# Side-chain swaps in a nanobody against HypA

Our target is the hydrogenase maturation factor HypA, from the PVC group of bacteria.

Target sequence: MHEMSIAIEIVHQAERIAREHQASRVDEIEVEVGVMQQVVHEALHLAFEAAVEQTWLQGVKLRITEEPLAAICDDCQNTFTPQIDCFVCPRCGQANARITAGDQILLKSMVCQTPEETAES

Starting nanobody, numbered sequentially along the chain: QVQLVESGGGLVQPGGSLRLSCAASGFTLHDYAMNWYRQVPGQGLEWVTSIDDDGRTYYADSVKGRFTVSRDNPKSTVSLQMNSLKPEDTGVYYCMASRDGKKIIIHWGQGTQVTVSS

The two are predicted to dock like this:
Amino acid sequence: MHEMSIAIEIVHQAERIAREHQASRVDEIEVEVGVMQQVVHEALHLAFEAAVEQTWLQGVKLRITEEPLAAICDDCQNTFTPQIDCFVCPRCGQANARITAGDQILLKSMVCQTPEETAES
Amino acid sequence: QVQLVESGGGLVQPGGSLRLSCAASGFTLHDYAMNWYRQVPGQGLEWVTSIDDDGRTYYADSVKGRFTVSRDNPKSTVSLQMNSLKPEDTGVYYCMASRDGKKIIIHWGQGTQVTVSS
């Protein structure tokens, strides 16, 4: 499923980053999802909970935000916010635009604990 | 709302120069180490340079002597001056803020494209 594949990739990236920083626990992850990914946020939350189950990330809080759509017209170089199903340039009327934002999934932030914090009595 | 926004990327010829900027909002920049990473086509994410909260700079061997990182805490910006650019410097450049302490806090930007080509 689309959302499950996204969740698995987020988990793999978060695990790699946490290991690189020698974190003992990941408390929170913020993910920015591009509009063109057409992700149902509730489905992604459920998929993420399943993907972290029985891993050392179990219990991490996931926050999802949306990446705005942006495009540039190749004919007149106008930058604009298209609708997901309409890429007509509002300046020149041509349908020759390319996406510059809103088609990615970005791990935007993480909050982790260190072994020092968890080891104190 | 925390945000890191990179800018200044573009197309440049080999031997040319670019200056990238990373604008930070929603947090106090002076408490953070600031980092530049790049996604090079056909390779994974590569660390490029760091500038810590004391202003000390660190560079990957592949960019040492060609790249200079700096920070302007009052303006909440970090800059990367890239000189003597090579085709292998092509990639998407990401700004990353990190603060170590009781907790590790990491923020990533959205990236800016740098293309070095004739």

All structures and binding outcomes here are computational predictions, and none has been measured.

## Trial 1: M96F

Once M96F is introduced, the nanobody is predicted to become a far weaker binder than the starting design, which is our reference. Met96, in the binder's CDR3 loop, only grazes the target's His21. With phenylalanine, the model finds no reliable way to seat the binder. Perhaps a rigid ring fits poorly where a flexible chain sat, but so faint a contact does not explain the loss.

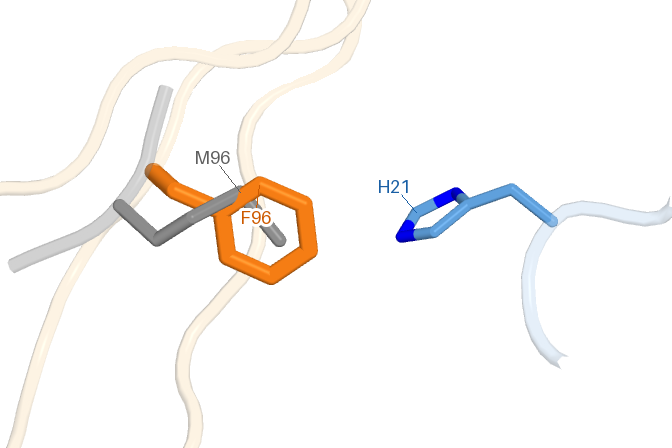
The M96F swap near the target's His21, with the old side chain in gray, the new one in orange and target residues in blue. In every panel, a dashed line is a polar contact in that particular model; the text goes by what most predictions agree on, which may be fewer bonds.

## Trial 2: I104L

Predicted affinity after I104L is reduced. The binder's Ile104, also in CDR3, nestles against the target's His21, Ala23, Cys112 and Thr114, and forms a backbone hydrogen bond with Cys112. Leucine is equally large but branches farther from the backbone, and the variant's placement becomes uncertain. In this setting, shape seems to matter, so we keep isoleucine.

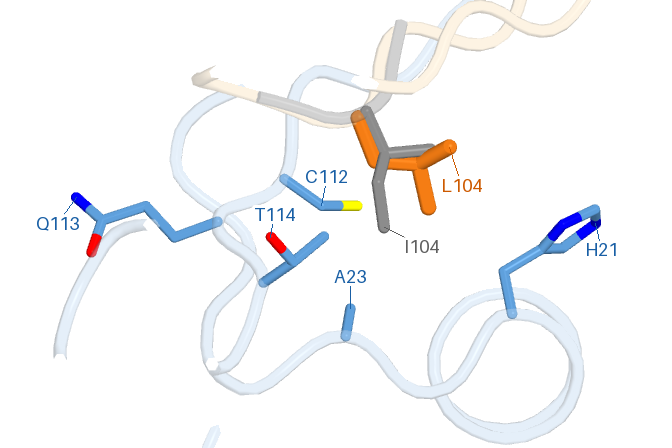
I104L beside the target's His21, Ala23, Cys112 and Thr114.

## Trial 3: I104T

Judged against the reference, the I104T variant's modelled hold on the target is looser. Threonine branches where isoleucine does, but it is shorter and carries a hydroxyl. We get no dependable structure of the complex, though a plausible reading is that it offers too little nonpolar surface to the target's Ala23 and Cys112.

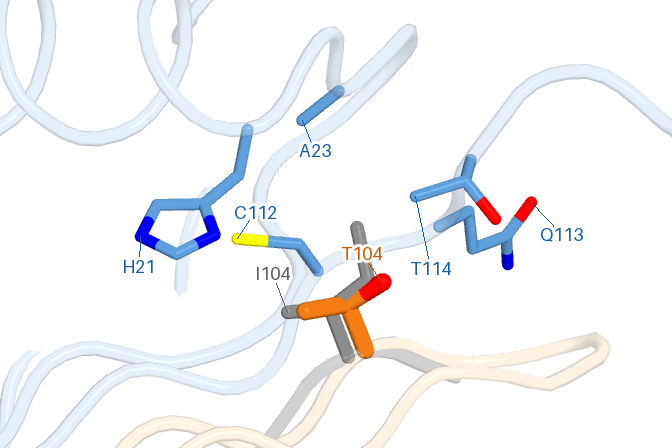
I104T with the target's His21, Ala23, Cys112 and Thr114.

## Trial 4: H107S

Taken alone, the H107S variant is expected to bind far less tightly than the reference. The binder's His107, in CDR3, rests against Ser109 on a target strand. Serine removes the ring, and the model cannot settle on a binding arrangement. The ring may supply useful contact surface or help shape the loop.

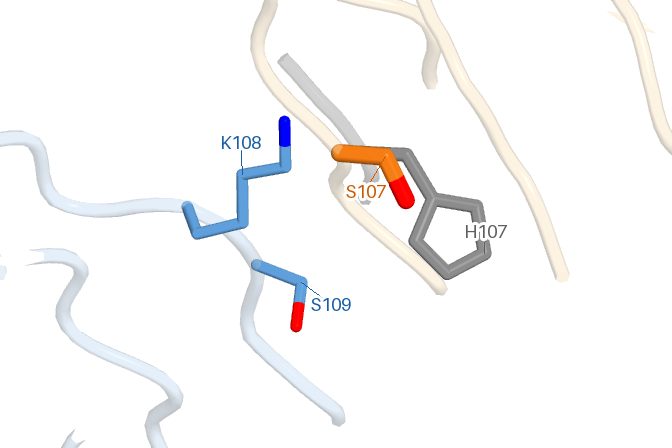
H107S next to the target's Lys108 and Ser109.

## Trial 5: H107D

Our model suggests that H107D greatly hinders recognition of the target. Aspartate puts a short, negatively charged group where the binder's histidine met the target's Ser109, and again the docking is unreliable. Both replacements lack the ring, which may be the common cause, although that modest contact hardly accounts for such large drops. His107 stays.

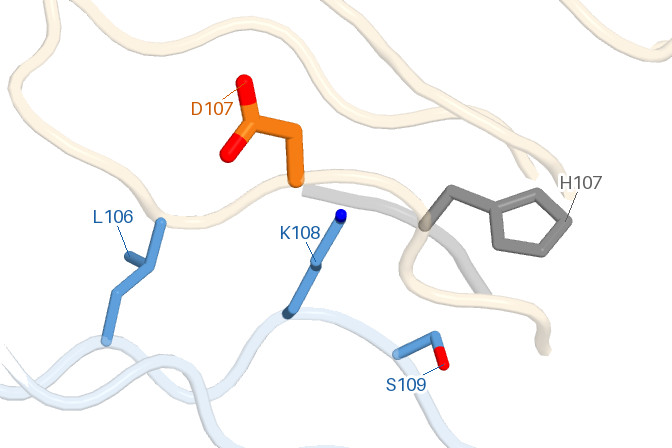
H107D laid onto the reference's pose, near the target's Leu106, Lys108 and Ser109.

## Trial 6: I104W

Owing to I104W, the predicted complex weakens sharply. The binder's isoleucine sits where the target's helical His21 comes close to Cys112 on a strand. Tryptophan brings a broad double ring to that spot, and no convincing complex emerges. It is probably too bulky to fit while the backbone stays bonded to Cys112.

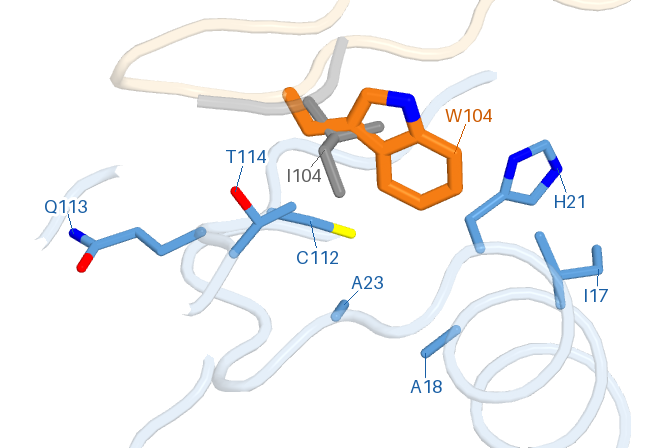
I104W among the target's Ile17, His21, Ala23, Cys112 and Thr114.

## Trial 7: I106P

Once I106P is introduced, we predict a far weaker binder. Ile106, in the binder's CDR3, leans on the target's His21 and makes a backbone hydrogen bond with the target's Met110. With proline, the binding position is left unresolved. Notice that the binder's Ile104, Ile106 and Trp108 bond through their backbones to the target's Cys112, Met110 and Lys108, as neighbouring strands do. Proline has no amide hydrogen and restricts the backbone, so it likely disrupts that pairing.

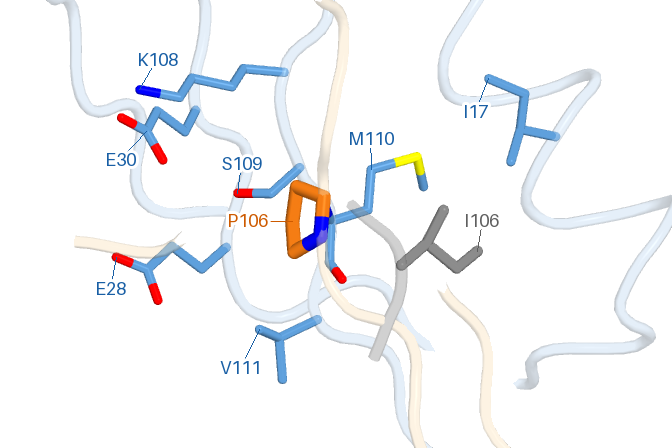
I106P laid onto the reference's pose, near the target's Ile17, Ser109, Met110 and Val111.

## Trial 8: K103G

Computed affinity after K103G is greatly reduced. The binder's Lys103, in CDR3, forms a salt bridge with the target's Asp27 and lies against Val111. Glycine has neither the charge nor the carbon chain for those jobs, and the model cannot place the variant with any assurance. The added backbone flexibility may also hurt, and this swap cannot separate these effects.

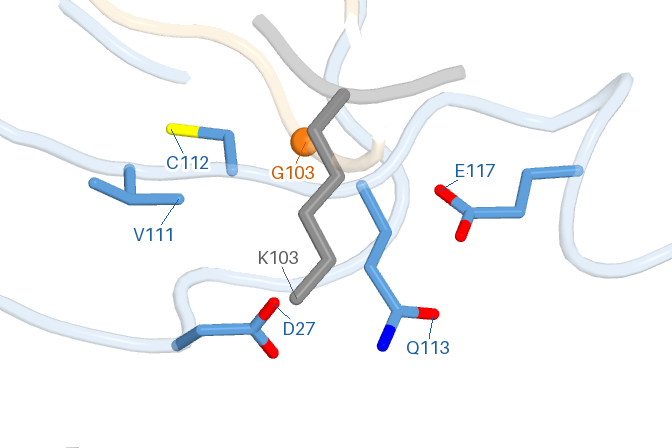
K103G laid onto the reference's pose, with the target's Asp27, Val111 and Glu117.

## Trial 9: I106Y

Judged against the reference, the I106Y variant's predicted hold is far looser. Unlike proline, tyrosine could still make the backbone bond to the target's Met110, yet it too yields no trustworthy complex. So the side chain seems to matter as well. A large, stiff ring may crowd the target's His21, where isoleucine fits.

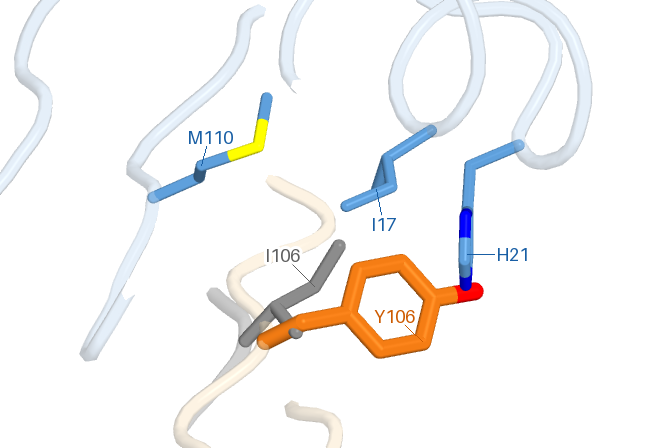
I106Y laid onto the reference's pose, beside the target's Ile17, His21 and Met110.

## Trial 10: D100R

Taken alone, the D100R variant is expected to bind far more tightly than the reference. The binder's Asp100, in CDR3, has no lasting contact with the target. Arginine hydrogen-bonds to the backbone of the target's His21, lies against Thr114 and forms a salt bridge with Glu116. Elsewhere, the binder's framework Tyr37 gains a hydrogen bond to the target's Glu20.

Why might this help? We have traded a short, negative side chain for a long, positive one near an acidic stretch of the target, so reach and charge probably both contribute. We carry D100R forward, and this variant becomes the reference.

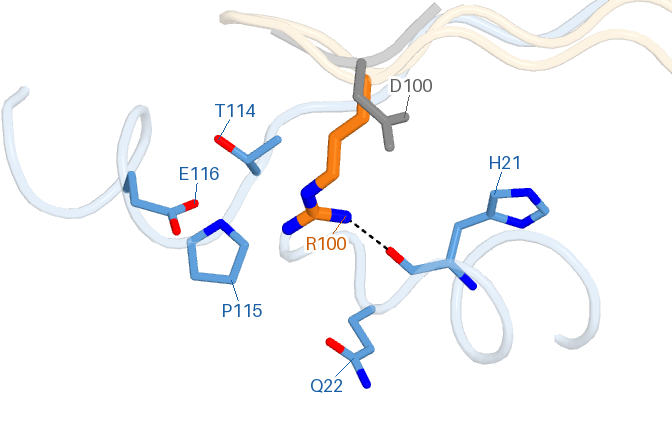
D100R with the target's His21, Gln22, Thr114 and Glu116.

## Trial 11: I104L

Our model suggests that I104L, now made alongside Arg100, has little effect on recognition of the target. The binder's Leu104 keeps the contacts with the target's His21 and Cys112, including the backbone bond, but lets go of Ala23 and Thr114. Meanwhile, the binder's Met96 settles against His21, and Arg100 gains a hydrogen bond to the backbone of the target's Gln22.

Those gains may offset the losses. The same swap scored as a setback in trial 2, so tolerance apparently depends on the rest of the loop. With no clear gain, we keep Ile104.

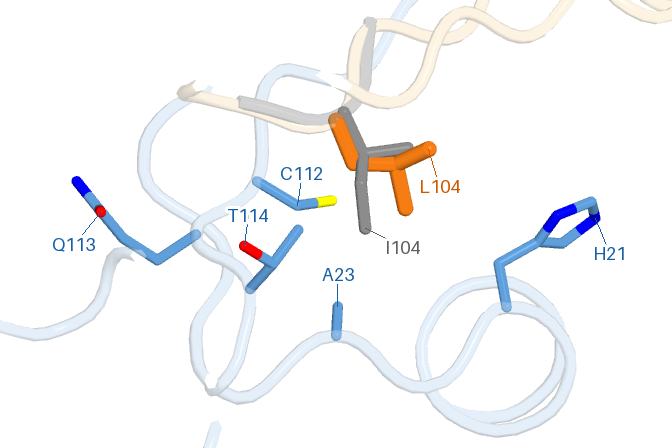
I104L in the design carrying Arg100, beside the target's His21, Ala23, Cys112 and Thr114.

## Trial 12: K103R

Owing to K103R, the modelled complex weakens. In the current reference, the binder's Lys103 makes salt bridges with the target's Asp27 and Glu117, and lies against Val111 and Glu117. Arginine keeps the Asp27 bridge and still touches Glu117, but loses the Glu117 bridge and the Val111 contact. The binder's Arg100 also leaves the target's Thr114, and its Gln110 loses a backbone hydrogen bond to the target's Gln104.

Positive charge alone, then, seems insufficient. Arginine's broad, flat tip may fit less well than lysine's compact amine, and lysine stays.

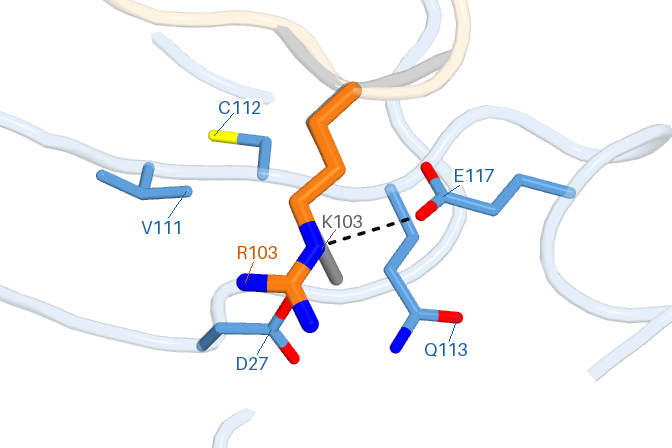
K103R near the target's Asp27, Val111 and Glu117.

## Trial 13: I104V

Once I104V is introduced, the nanobody is predicted to bind far more weakly. Valine is just one carbon short of the binder's isoleucine, yet the model no longer arrives at a credible complex. Since leucine is tolerated in this same reference, we can infer that a side chain needs enough length to fill the space by the target's His21 and Cys112.

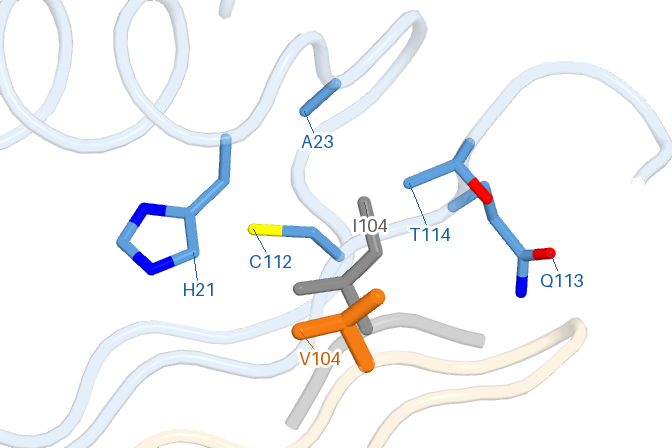
I104V against the target's His21, Ala23, Cys112 and Thr114.

## Trial 14: I104N

Expected affinity after I104N is greatly reduced. Asparagine resembles leucine in outline but ends in a polar amide, and its variant has no well-defined place on the target. Tucking that amide against the target's Ala23 and Cys112 would probably cost it hydrogen bonds to water, a price the binder's isoleucine does not pay.

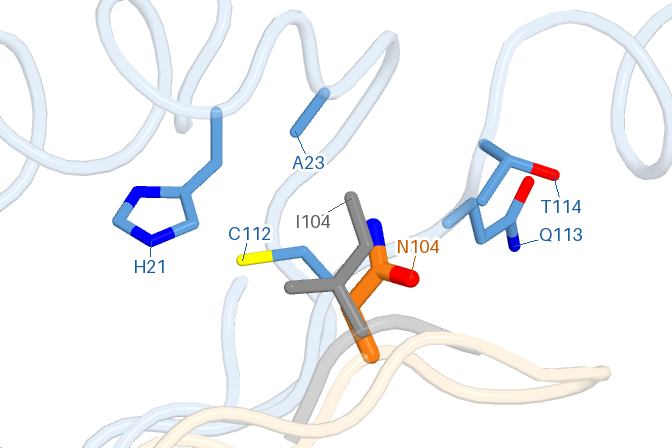
I104N laid onto the reference's pose, with the target's His21, Ala23, Cys112 and Thr114.

## Trial 15: I104F

Judged against the reference, the I104F variant's computed hold is far looser. Phenylalanine is nonpolar, like the binder's isoleucine, but how it would sit on the target remains unclear. Together with tryptophan, it suggests that the space bordered by the target's His21, Ala23, Cys112 and Thr114 does not accommodate aromatic rings.

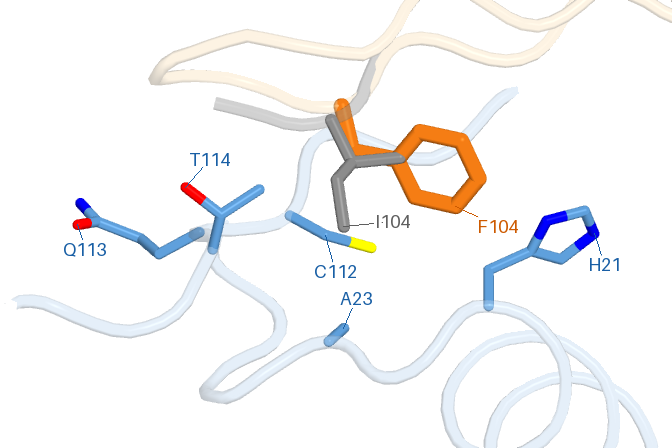
I104F amid the target's His21, Ala23, Cys112 and Thr114.

## Trial 16: R100S

Taken alone, the R100S variant is predicted to bind far less tightly than the reference. The binder's Arg100 reaches the target's His21 backbone, Thr114 and Glu116, whereas short, neutral serine gives no firm picture of the complex. This is informative, because serine also lacks the original aspartate's negative charge. The gain in trial 10 therefore seems to depend on what arginine adds, and we keep it.

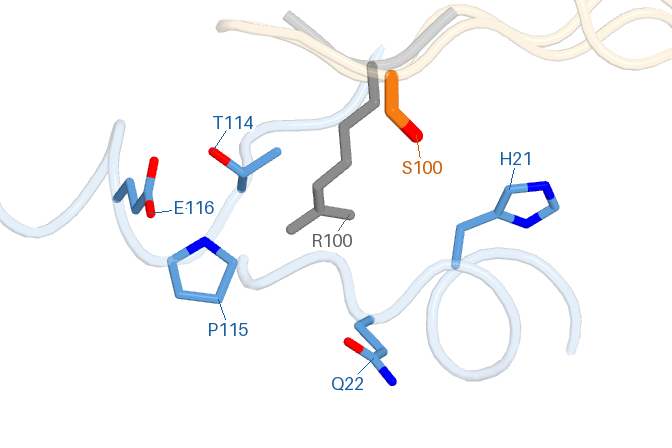
R100S near the target's His21, Gln22, Thr114 and Glu116.

## Trial 17: K103P

Our model suggests that K103P severely hinders recognition of the target. Proline cannot replace the salt bridges from the binder's lysine to the target's Asp27 and Glu117, and the predicted docking becomes doubtful. It may also distort the backbone beside the binder's Ile104. As with glycine, losing the long, charged chain is a likely cause.

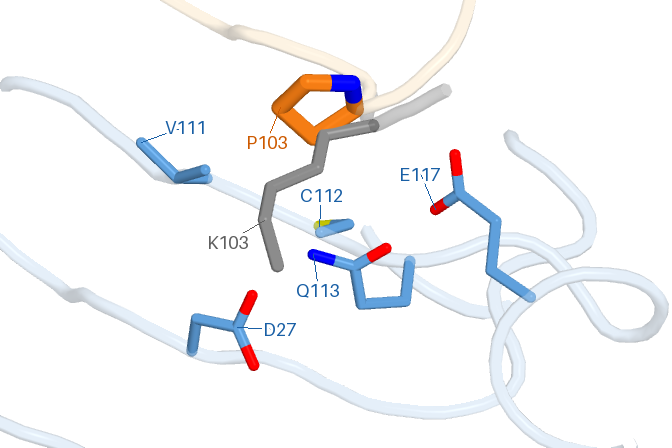
K103P with the target's Asp27, Val111 and Glu117.

## Trial 18: I106M

Owing to I106M, the predicted complex strengthens. In the reference, the binder's Ile106 touches the target's His21 and Met110 and bonds to the Met110 backbone. Methionine keeps all of this and also reaches Ile17 on the target's helix. Elsewhere, the binder's Lys102 gains a backbone hydrogen bond to the target's Thr114, while its Gln110 loses the one to the target's Gln104.

A slender, flexible chain can probably extend across this nonpolar patch without tyrosine's bulk or proline's backbone restriction. We carry I106M forward.

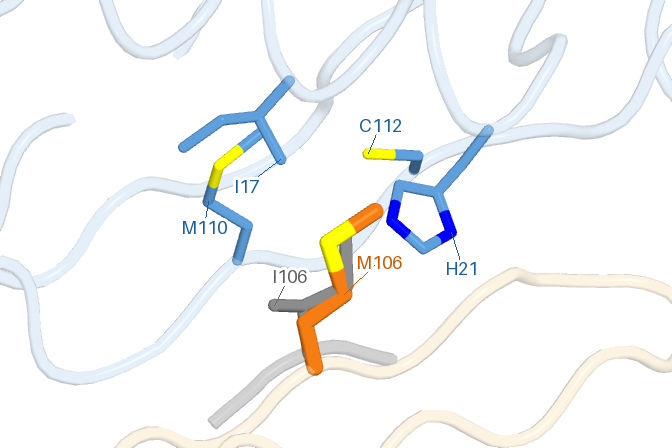
I106M beside the target's Ile17, His21, Met110 and Cys112.

## The design with D100R and I106M

The best design of the run carries D100R and I106M. It is predicted to bind far better than the starting nanobody, although confidence in its modelled interface is only moderate.

Final sequence: QVQLVESGGGLVQPGGSLRLSCAASGFTLHDYAMNWYRQVPGQGLEWVTSIDDDGRTYYADSVKGRFTVSRDNPKSTVSLQMNSLKPEDTGVYYCMASRRGKKIIMHWGQGTQVTVSS

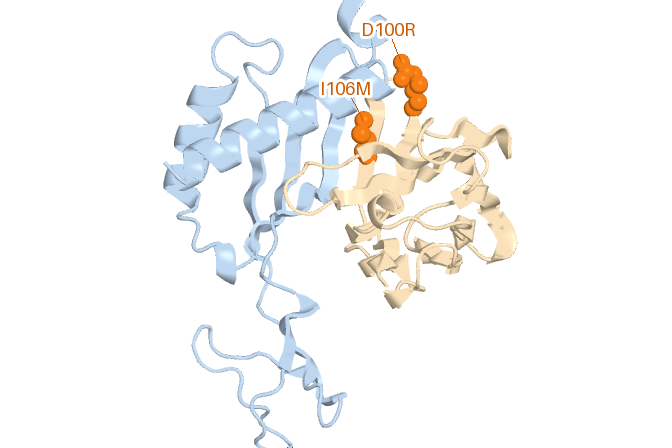
The whole final complex, with the target in pale blue, the binder in pale orange and the side chains changed by D100R and I106M as orange spheres.

## What this target wants from a binder

The predictions favor a binder that runs alongside the target's strand, with backbone hydrogen bonds from binder positions 104, 106 and 108 to the target's Cys112, Met110 and Lys108. At 104 they favor a medium-sized aliphatic side chain, with isoleucine the most dependable and leucine tolerated once Arg100 is present. At 106 they favor methionine, which spans the target's Ile17, His21 and Met110.

Nearby, they favor lysine at binder position 103, facing the target's Asp27 and Val111, and arginine at 100, meeting the His21 backbone and Thr114. The salt bridges to the target's Glu116 and Glu117 are absent from the final model, so we should rely on them less.

The framework also takes part, though no trial tests it. In the final model, the binder's Trp108 covers the target's Ile17 and the strand from Leu107 to Met110. The binder's Tyr37 now hydrogen-bonds to the target's His21, and its Gln110 bonds to the target's Glu32 and touches Leu106.

As for what to avoid in the binder, the predictions argue against aromatic rings at 96, 104 and 106, shorter or polar side chains at 104, and proline at 103 or 106. They also disfavor glycine or arginine at 103, and serine or aspartate in place of Arg100 or His107. What they favor is an intact backbone pairing, snug nonpolar side chains along it, and long, positive side chains next to the target's acidic residues.